# Shaping an antibody Fv against ribosomal protein uL18

The starting design was an antibody Fv modelled across the helices and strands of large ribosomal subunit protein uL18. All structures and changes in binding described here came from computation, not experiment.

Target: MTAIAKKRIQSRIARHERVRKSVVGTAECPRLAVRRSLSHMVAQIIDDENNKSLVQLTTTAKEFQAKFGEMTKSEQSKQLGIQIAEVAKSKGIESVVFDRGGYIYHGRVQALAEGAREGGLKF

Starting design: VH: QVQLVQSGAEVKKPGASVKVSCKGSGYTSTDYVMHWVRQAPGQRLEWIGEIITYKGTTRYNQKFKGRVTLTVDISASTAYMELSSLRSEDTAVYYCARHELFIPGMQIWGQGTLVTVSS VL: DVVMTQSPLSLPVTPGEPASISCRSSQSLLEFDINVNLNWYLQKPGQSPQLLIYGADIQGSGVPDRFSGSGSGTDFTLKISRVEAEDVGVYYCMQSFDDTDTFGQGTKVEIK

Residues are numbered sequentially along each chain, rather than by an antibody convention.

The heavy chain covered the helices. Heavy-chain F102, in CDR-H3, nestled among target L57, E63, F64, F68 and Q83, while heavy-chain D31 formed a salt bridge with target K67. The light chain lay over the strands and nearby loops. In CDR-L1, light-chain E31 hydrogen-bonded to target T60, and light-chain D33 paired with target R35.

Each step mutated the parent sequence, meaning the best design up to that point.

## Step 1. Light-chain F32L, I34A and N35F

With light-chain F32L, I34A and N35F, the predicted association with the target seemed to deteriorate. The leucine traded target S37 for V42, and the alanine still touched target V42. The new phenylalanine lay against target Q56 and T58, but the asparagine's backbone hydrogen bond to Q56 was gone. That loss may have mattered, although no mutation was tested alone.

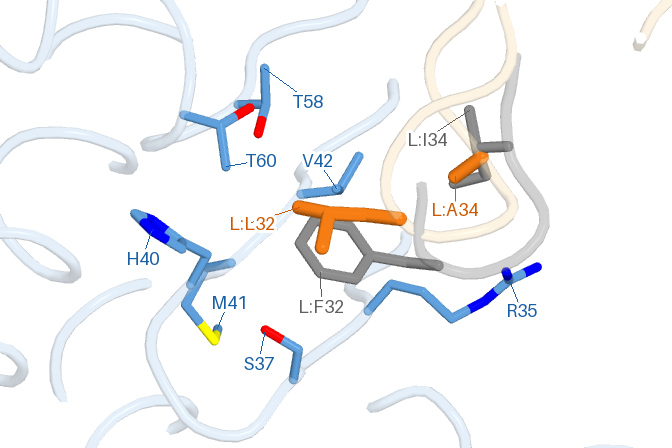
Light-chain F32L and I34A near target S37, H40, V42 and T60, with old side chains gray, new ones orange and target residues blue. Throughout, dashed lines are the polar contacts of just the one model drawn; the discussion ignores those that don't recur across predictions.

## Step 2. Light-chain F32W, D98Y and D101W

For light-chain F32W, D98Y and D101W, the computed verdict was far worse. The phenylalanine had rested against target S37, H40 and T60, and both aspartates had grazed target K62. The variant could not be placed reliably, so crowding by larger rings and loss of negative charge near the lysine remained conjectures.

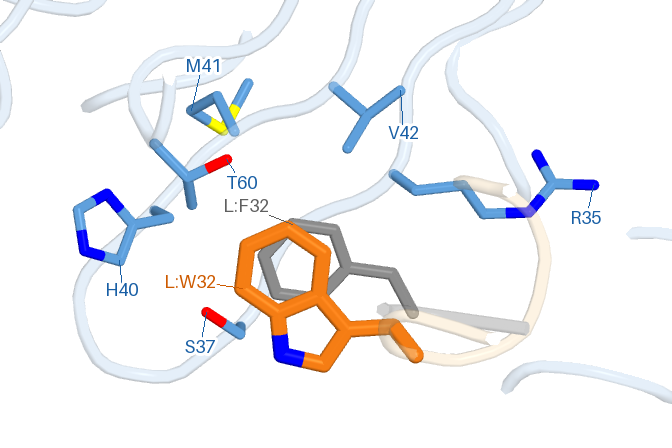
Light-chain F32W with target S37, H40 and T60.

## Step 3. Heavy-chain D31Y, I52D and R59Q

Heavy-chain D31Y, I52D and R59Q left the modelled hold on the target far looser than the parent's. The tyrosine touched target K67 but could not replace the salt bridge. The new aspartate lost isoleucine's contact with target E63, perhaps through charge repulsion. Glutamine removed a positive charge near target K62, which now paired with heavy-chain E50, but this apparent relief did not rescue the combination.

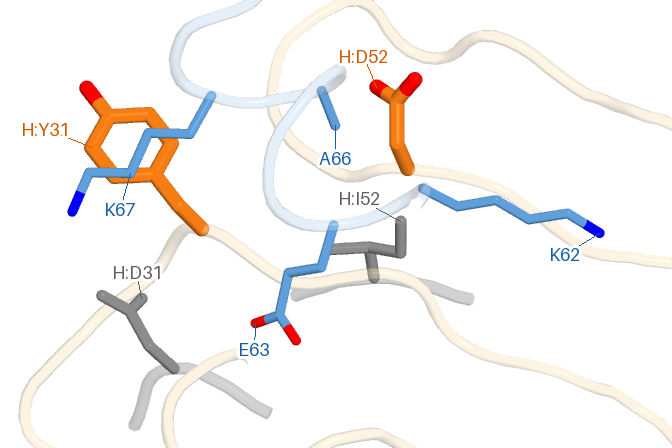
Heavy-chain I52D and D31Y with target K62, E63, A66 and K67.

## Step 4. Heavy-chain Y54F and light-chain F32G

With heavy-chain Y54F and light-chain F32G, association was predicted to weaken. The heavy-chain ring still met target A66 and K67 without its hydroxyl. Glycine, having no side chain, gave up the packing against target S37, H40 and T60, making it the likelier cause.

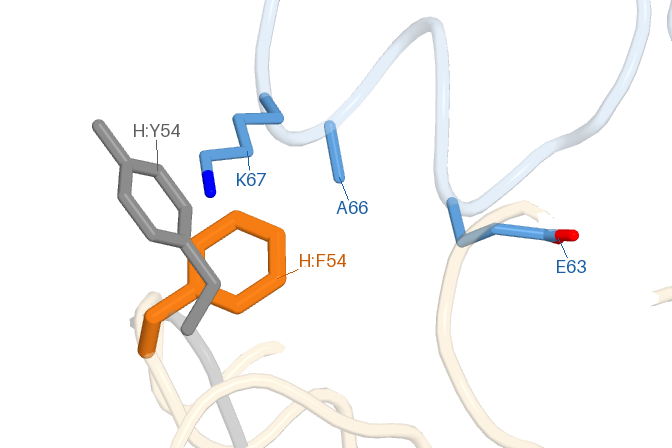
Heavy-chain Y54F with target E63, A66 and K67.

## Step 5. Light-chain F32L and V36F

For light-chain F32L and V36F, the prediction came out better. The valine had made no lasting contact, whereas the new phenylalanine reached across target V42, Q56, L57 and T58. The leucine settled against target V42 and T60, leaving S37 and H40.

A broad ring covering the strands plausibly buried enough surface to outweigh a lost salt bridge between light-chain D65 and target K52, though the leucine may also have contributed. Both mutations entered the parent sequence.

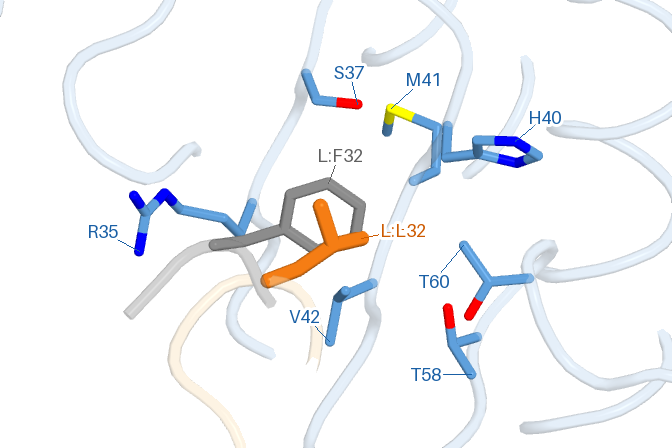
Light-chain F32L with target S37, H40, V42 and T60.

## Step 6. Heavy-chain D31E and P104I

Heavy-chain D31E and P104I left the predicted hold about as it was. Glutamate preserved the salt bridge with target K67, suggesting that charge mattered more than length. Isoleucine only brushed target Q56, where proline had made no stable contact with the target. Neither mutation was kept.

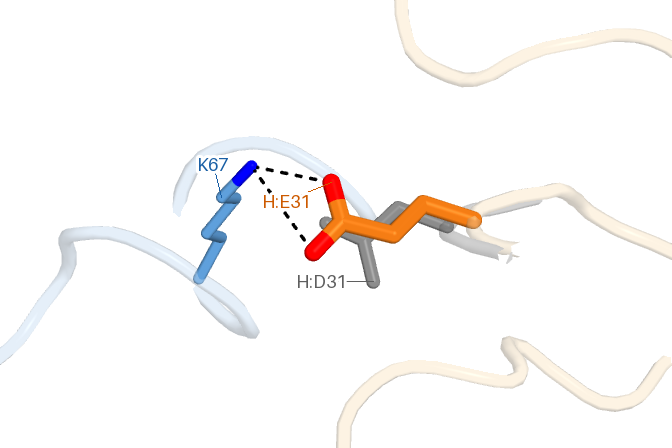
Heavy-chain D31E with target K67.

## Step 7. Light-chain L32G and F36I

With light-chain L32G and F36I, the modelled association seemed to deteriorate sharply. In the parent, these residues together covered target V42, Q56, L57, T58 and T60. Smaller replacements presumably could not fill that space, but there was no dependable model of the complex to confirm this.

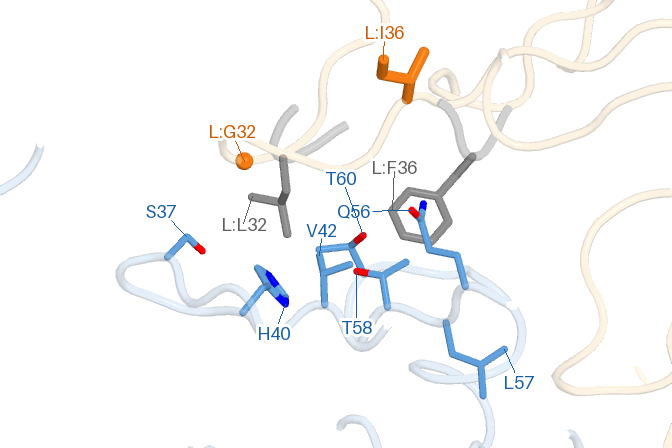
Light-chain L32G and F36I with target V42, Q56, L57, T58 and T60.

## Step 8. Heavy-chain Y54D and K55N

Heavy-chain Y54D and K55N drew a far worse prediction. The aspartate exchanged tyrosine's packing against target A66 and K67 for a salt bridge with K67. The asparagine hydrogen-bonded to the backbone of target A66, replacing a lysine that had skimmed target E70. Polar groups must shed water to pair, so these new bonds may have been worth less than the lost ring.

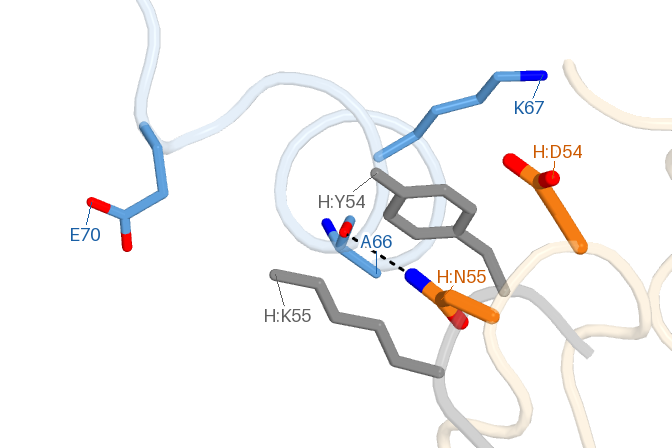
Heavy-chain Y54D and K55N with target A66, K67 and E70.

## Step 9. Light-chain L32G and F36V

Light-chain L32G and F36V made the expected grip much looser, and no trustworthy placement emerged. Valine had not engaged the target from this position in the starting design, so the packing around target V42 and T58 was probably lost. Since step 7 also included the glycine, neither step isolated the ring's contribution.

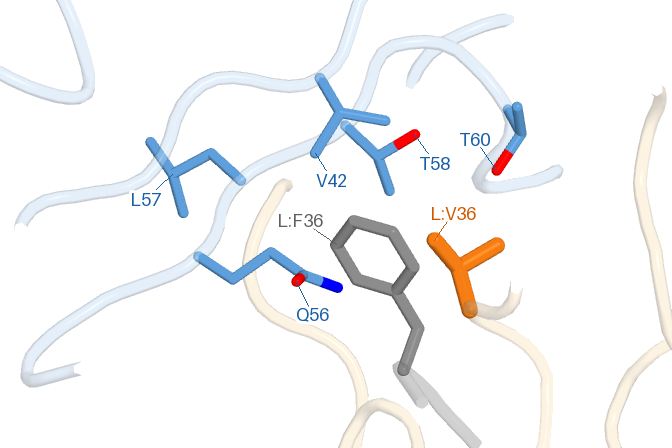
Light-chain F36V with target V42, Q56, L57 and T58.

## Step 10. Heavy-chain D31T and I52L

With heavy-chain D31T and I52L, predicted association fell steeply. Neutral threonine surrendered the salt bridge with target K67, while leucine kept contact with target A66 and added E63. Farther away, light-chain N35 lost its backbone hydrogen bond to target Q56, and light-chain F36 left target V42. As in step 3, the missing acid was a suspect, but both heavy-chain positions had again changed together.

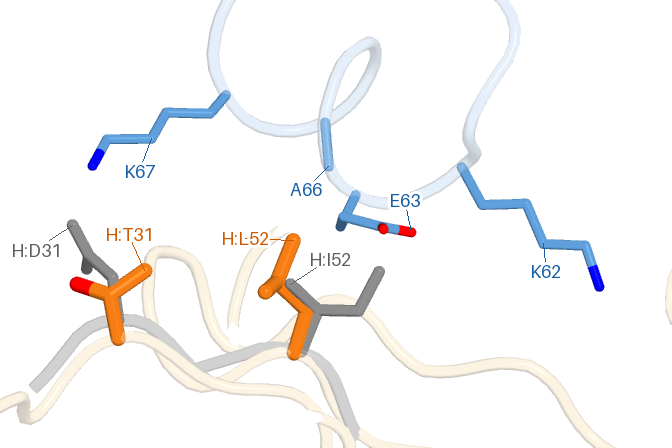
Heavy-chain I52L and D31T with target E63, A66 and K67.

## Step 11. Heavy-chain V33Y and light-chain E31L

For heavy-chain V33Y and light-chain E31L, the computed call was far worse. The valine had only grazed target E63, and the glutamate had hydrogen-bonded to target T60. Tyrosine may have been too bulky, and a leucine side chain cannot hydrogen-bond, but the complex was too uncertain to support either explanation.

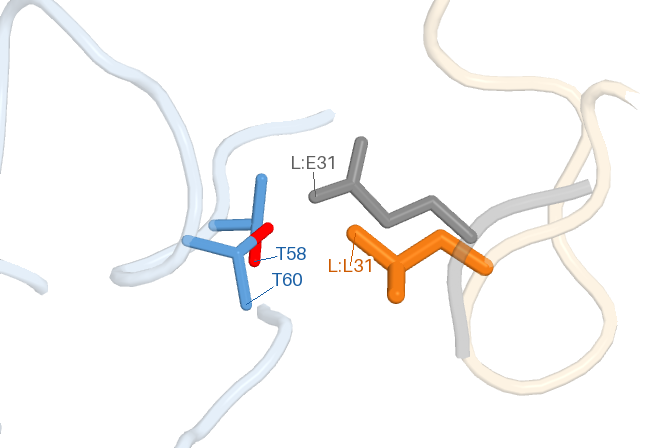
Light-chain E31L with target T58 and T60.

## Step 12. Heavy-chain Y54P and L101Y, light-chain I34P

Heavy-chain Y54P and L101Y with light-chain I34P left the modelled hold much weaker. The original residues had touched target A66 and K67, E63, and Q44, respectively. Proline restricts the backbone and might have distorted both CDR-H2 and CDR-L1, although the variant's contacts could not be established.

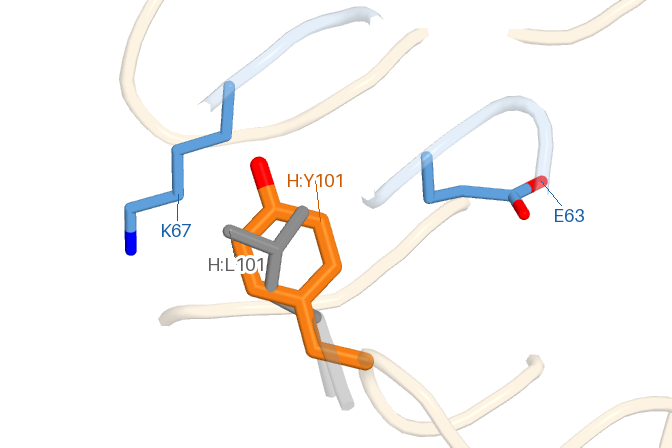
Heavy-chain L101Y with target E63 and K67.

## Step 13. Light-chain N35L, F36N and Y54F

With light-chain N35L, F36N and Y54F, the computed association seemed to decline. Leucine lay against target V42, Q56 and T58 but lacked the earlier backbone hydrogen bond. The new asparagine retained none of the ring's contacts, and the framework mutation removed a faint touch on target L54 and K91. Moving the nonpolar side chain one position along the loop apparently did not compensate.

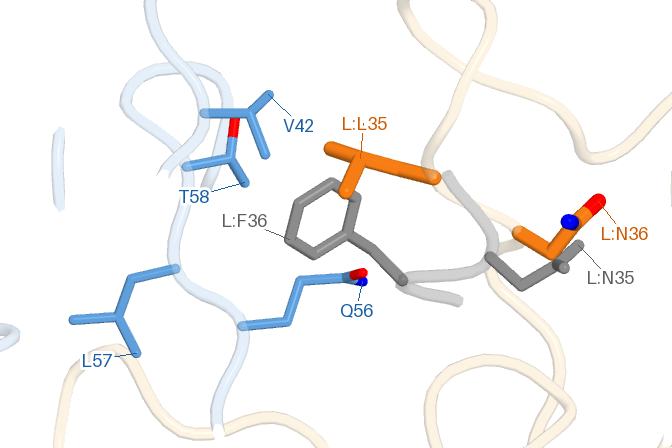
Light-chain N35L and F36N with target V42, Q56, L57 and T58.

## Step 14. Heavy-chain Y54E, light-chain N35S and F36Y

For heavy-chain Y54E with light-chain N35S and F36Y, the prediction was worse. Glutamate lost the packing against target A66 and K67, and serine lost the backbone hydrogen bond to target Q56. The new tyrosine kept target Q56 and T58 but exchanged V42 and L57 for A61, perhaps because its hydroxyl suited that nonpolar patch poorly.

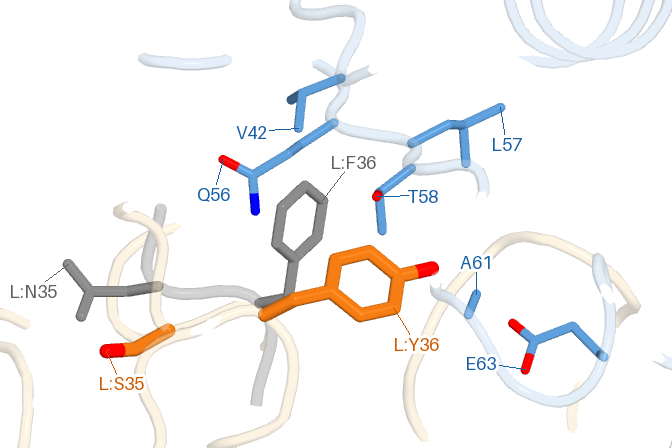
Light-chain F36Y and N35S with target V42, Q56, L57, T58 and A61.

## Step 15. Heavy-chain T57V and P104Y, light-chain I34V

Heavy-chain T57V and P104Y with light-chain I34V left the predicted hold tighter. Tyrosine reached target L57, A61 and E63, which neither proline nor the isoleucine of step 6 had done. The heavy-chain valine merely brushed target A66, while the light-chain valine kept target Q44 and added V42. Light-chain L32 also gained target S37 and H40.

The ring's reach offered the simplest explanation, though its effect was not isolated. All three mutations joined the parent sequence.

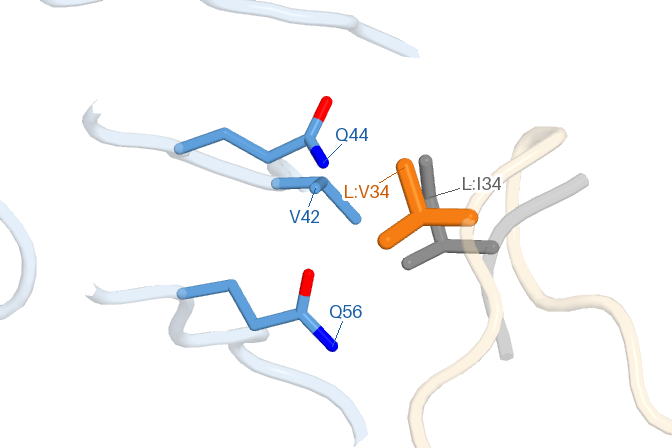
Light-chain I34V with target V42, Q44 and Q56.

## Step 16. Heavy-chain I52K and Y104N

With heavy-chain I52K and Y104N, association was predicted to deteriorate greatly. Lysine kept target A66 but lost E63 and K62, possibly repelled by the latter. Asparagine reduced the tyrosine's broad packing to a glancing contact with target E63. Light-chain D65 regained its salt bridge with target K52, evidently without making up the difference.

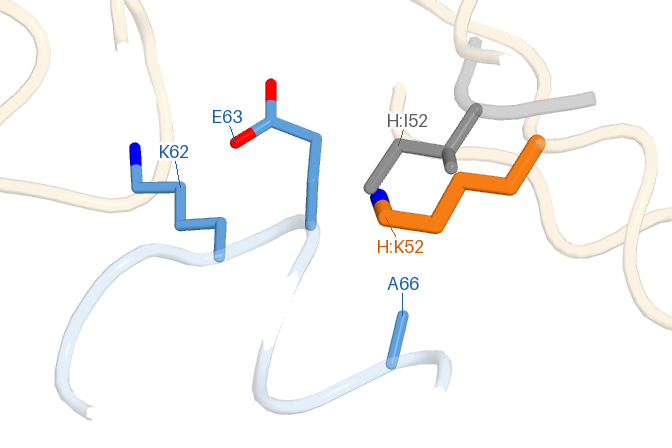
Heavy-chain I52K with target K62, E63 and A66.

## The resulting design

The best design came from step 15 and was predicted to bind far better than the start, with a confidently modelled interface. It carried heavy-chain T57V and P104Y and light-chain F32L, I34V and V36F.

Final design: VH: QVQLVQSGAEVKKPGASVKVSCKGSGYTSTDYVMHWVRQAPGQRLEWIGEIITYKGVTRYNQKFKGRVTLTVDISASTAYMELSSLRSEDTAVYYCARHELFIYGMQIWGQGTLVTVSS VL: DVVMTQSPLSLPVTPGEPASISCRSSQSLLELDVNFNLNWYLQKPGQSPQLLIYGADIQGSGVPDRFSGSGSGTDFTLKISRVEAEDVGVYYCMQSFDDTDTFGQGTKVEIK

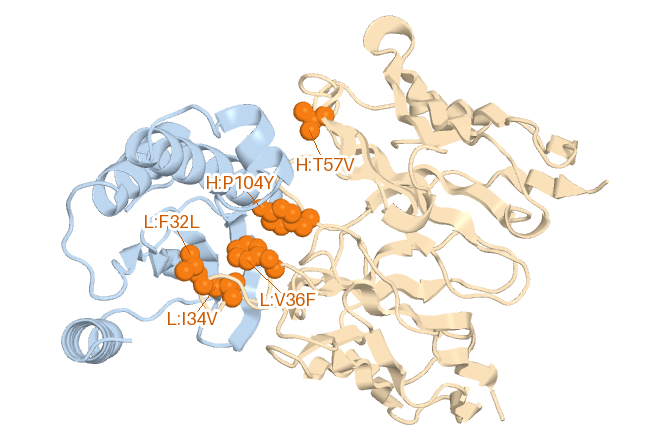
The final complex, with the target pale blue, the binder pale orange and side chains that differ from the start as orange spheres.

## What the target asked of a binder

On the strands, the predictions favored phenylalanine at light-chain 36, spanning target V42 and Q56 to T58, supported by moderately sized nonpolar residues at light-chain 32 and 34. The favored designs also retained light-chain E31, D33 and N35 as polar partners for target T60, R35 and Q56.

On the helical side, they favored tyrosine at heavy-chain 104 beside target L57, A61 and E63, isoleucine at heavy-chain 52, an aromatic ring at heavy-chain 54, and an acid at heavy-chain 31 facing target K67. Heavy-chain F102 remained extensively packed, but was never varied.

Because mutations came in groups, these preferences were inferences. The combinations to avoid put glycine at light-chain 32, introduced proline into contacting loops, removed the rings at light-chain 36 or heavy-chain 104, or placed charge at heavy-chain 52 or 54. Overall, the predictions favored extending aromatic side chains from idle loop positions while preserving the loops' existing polar contacts.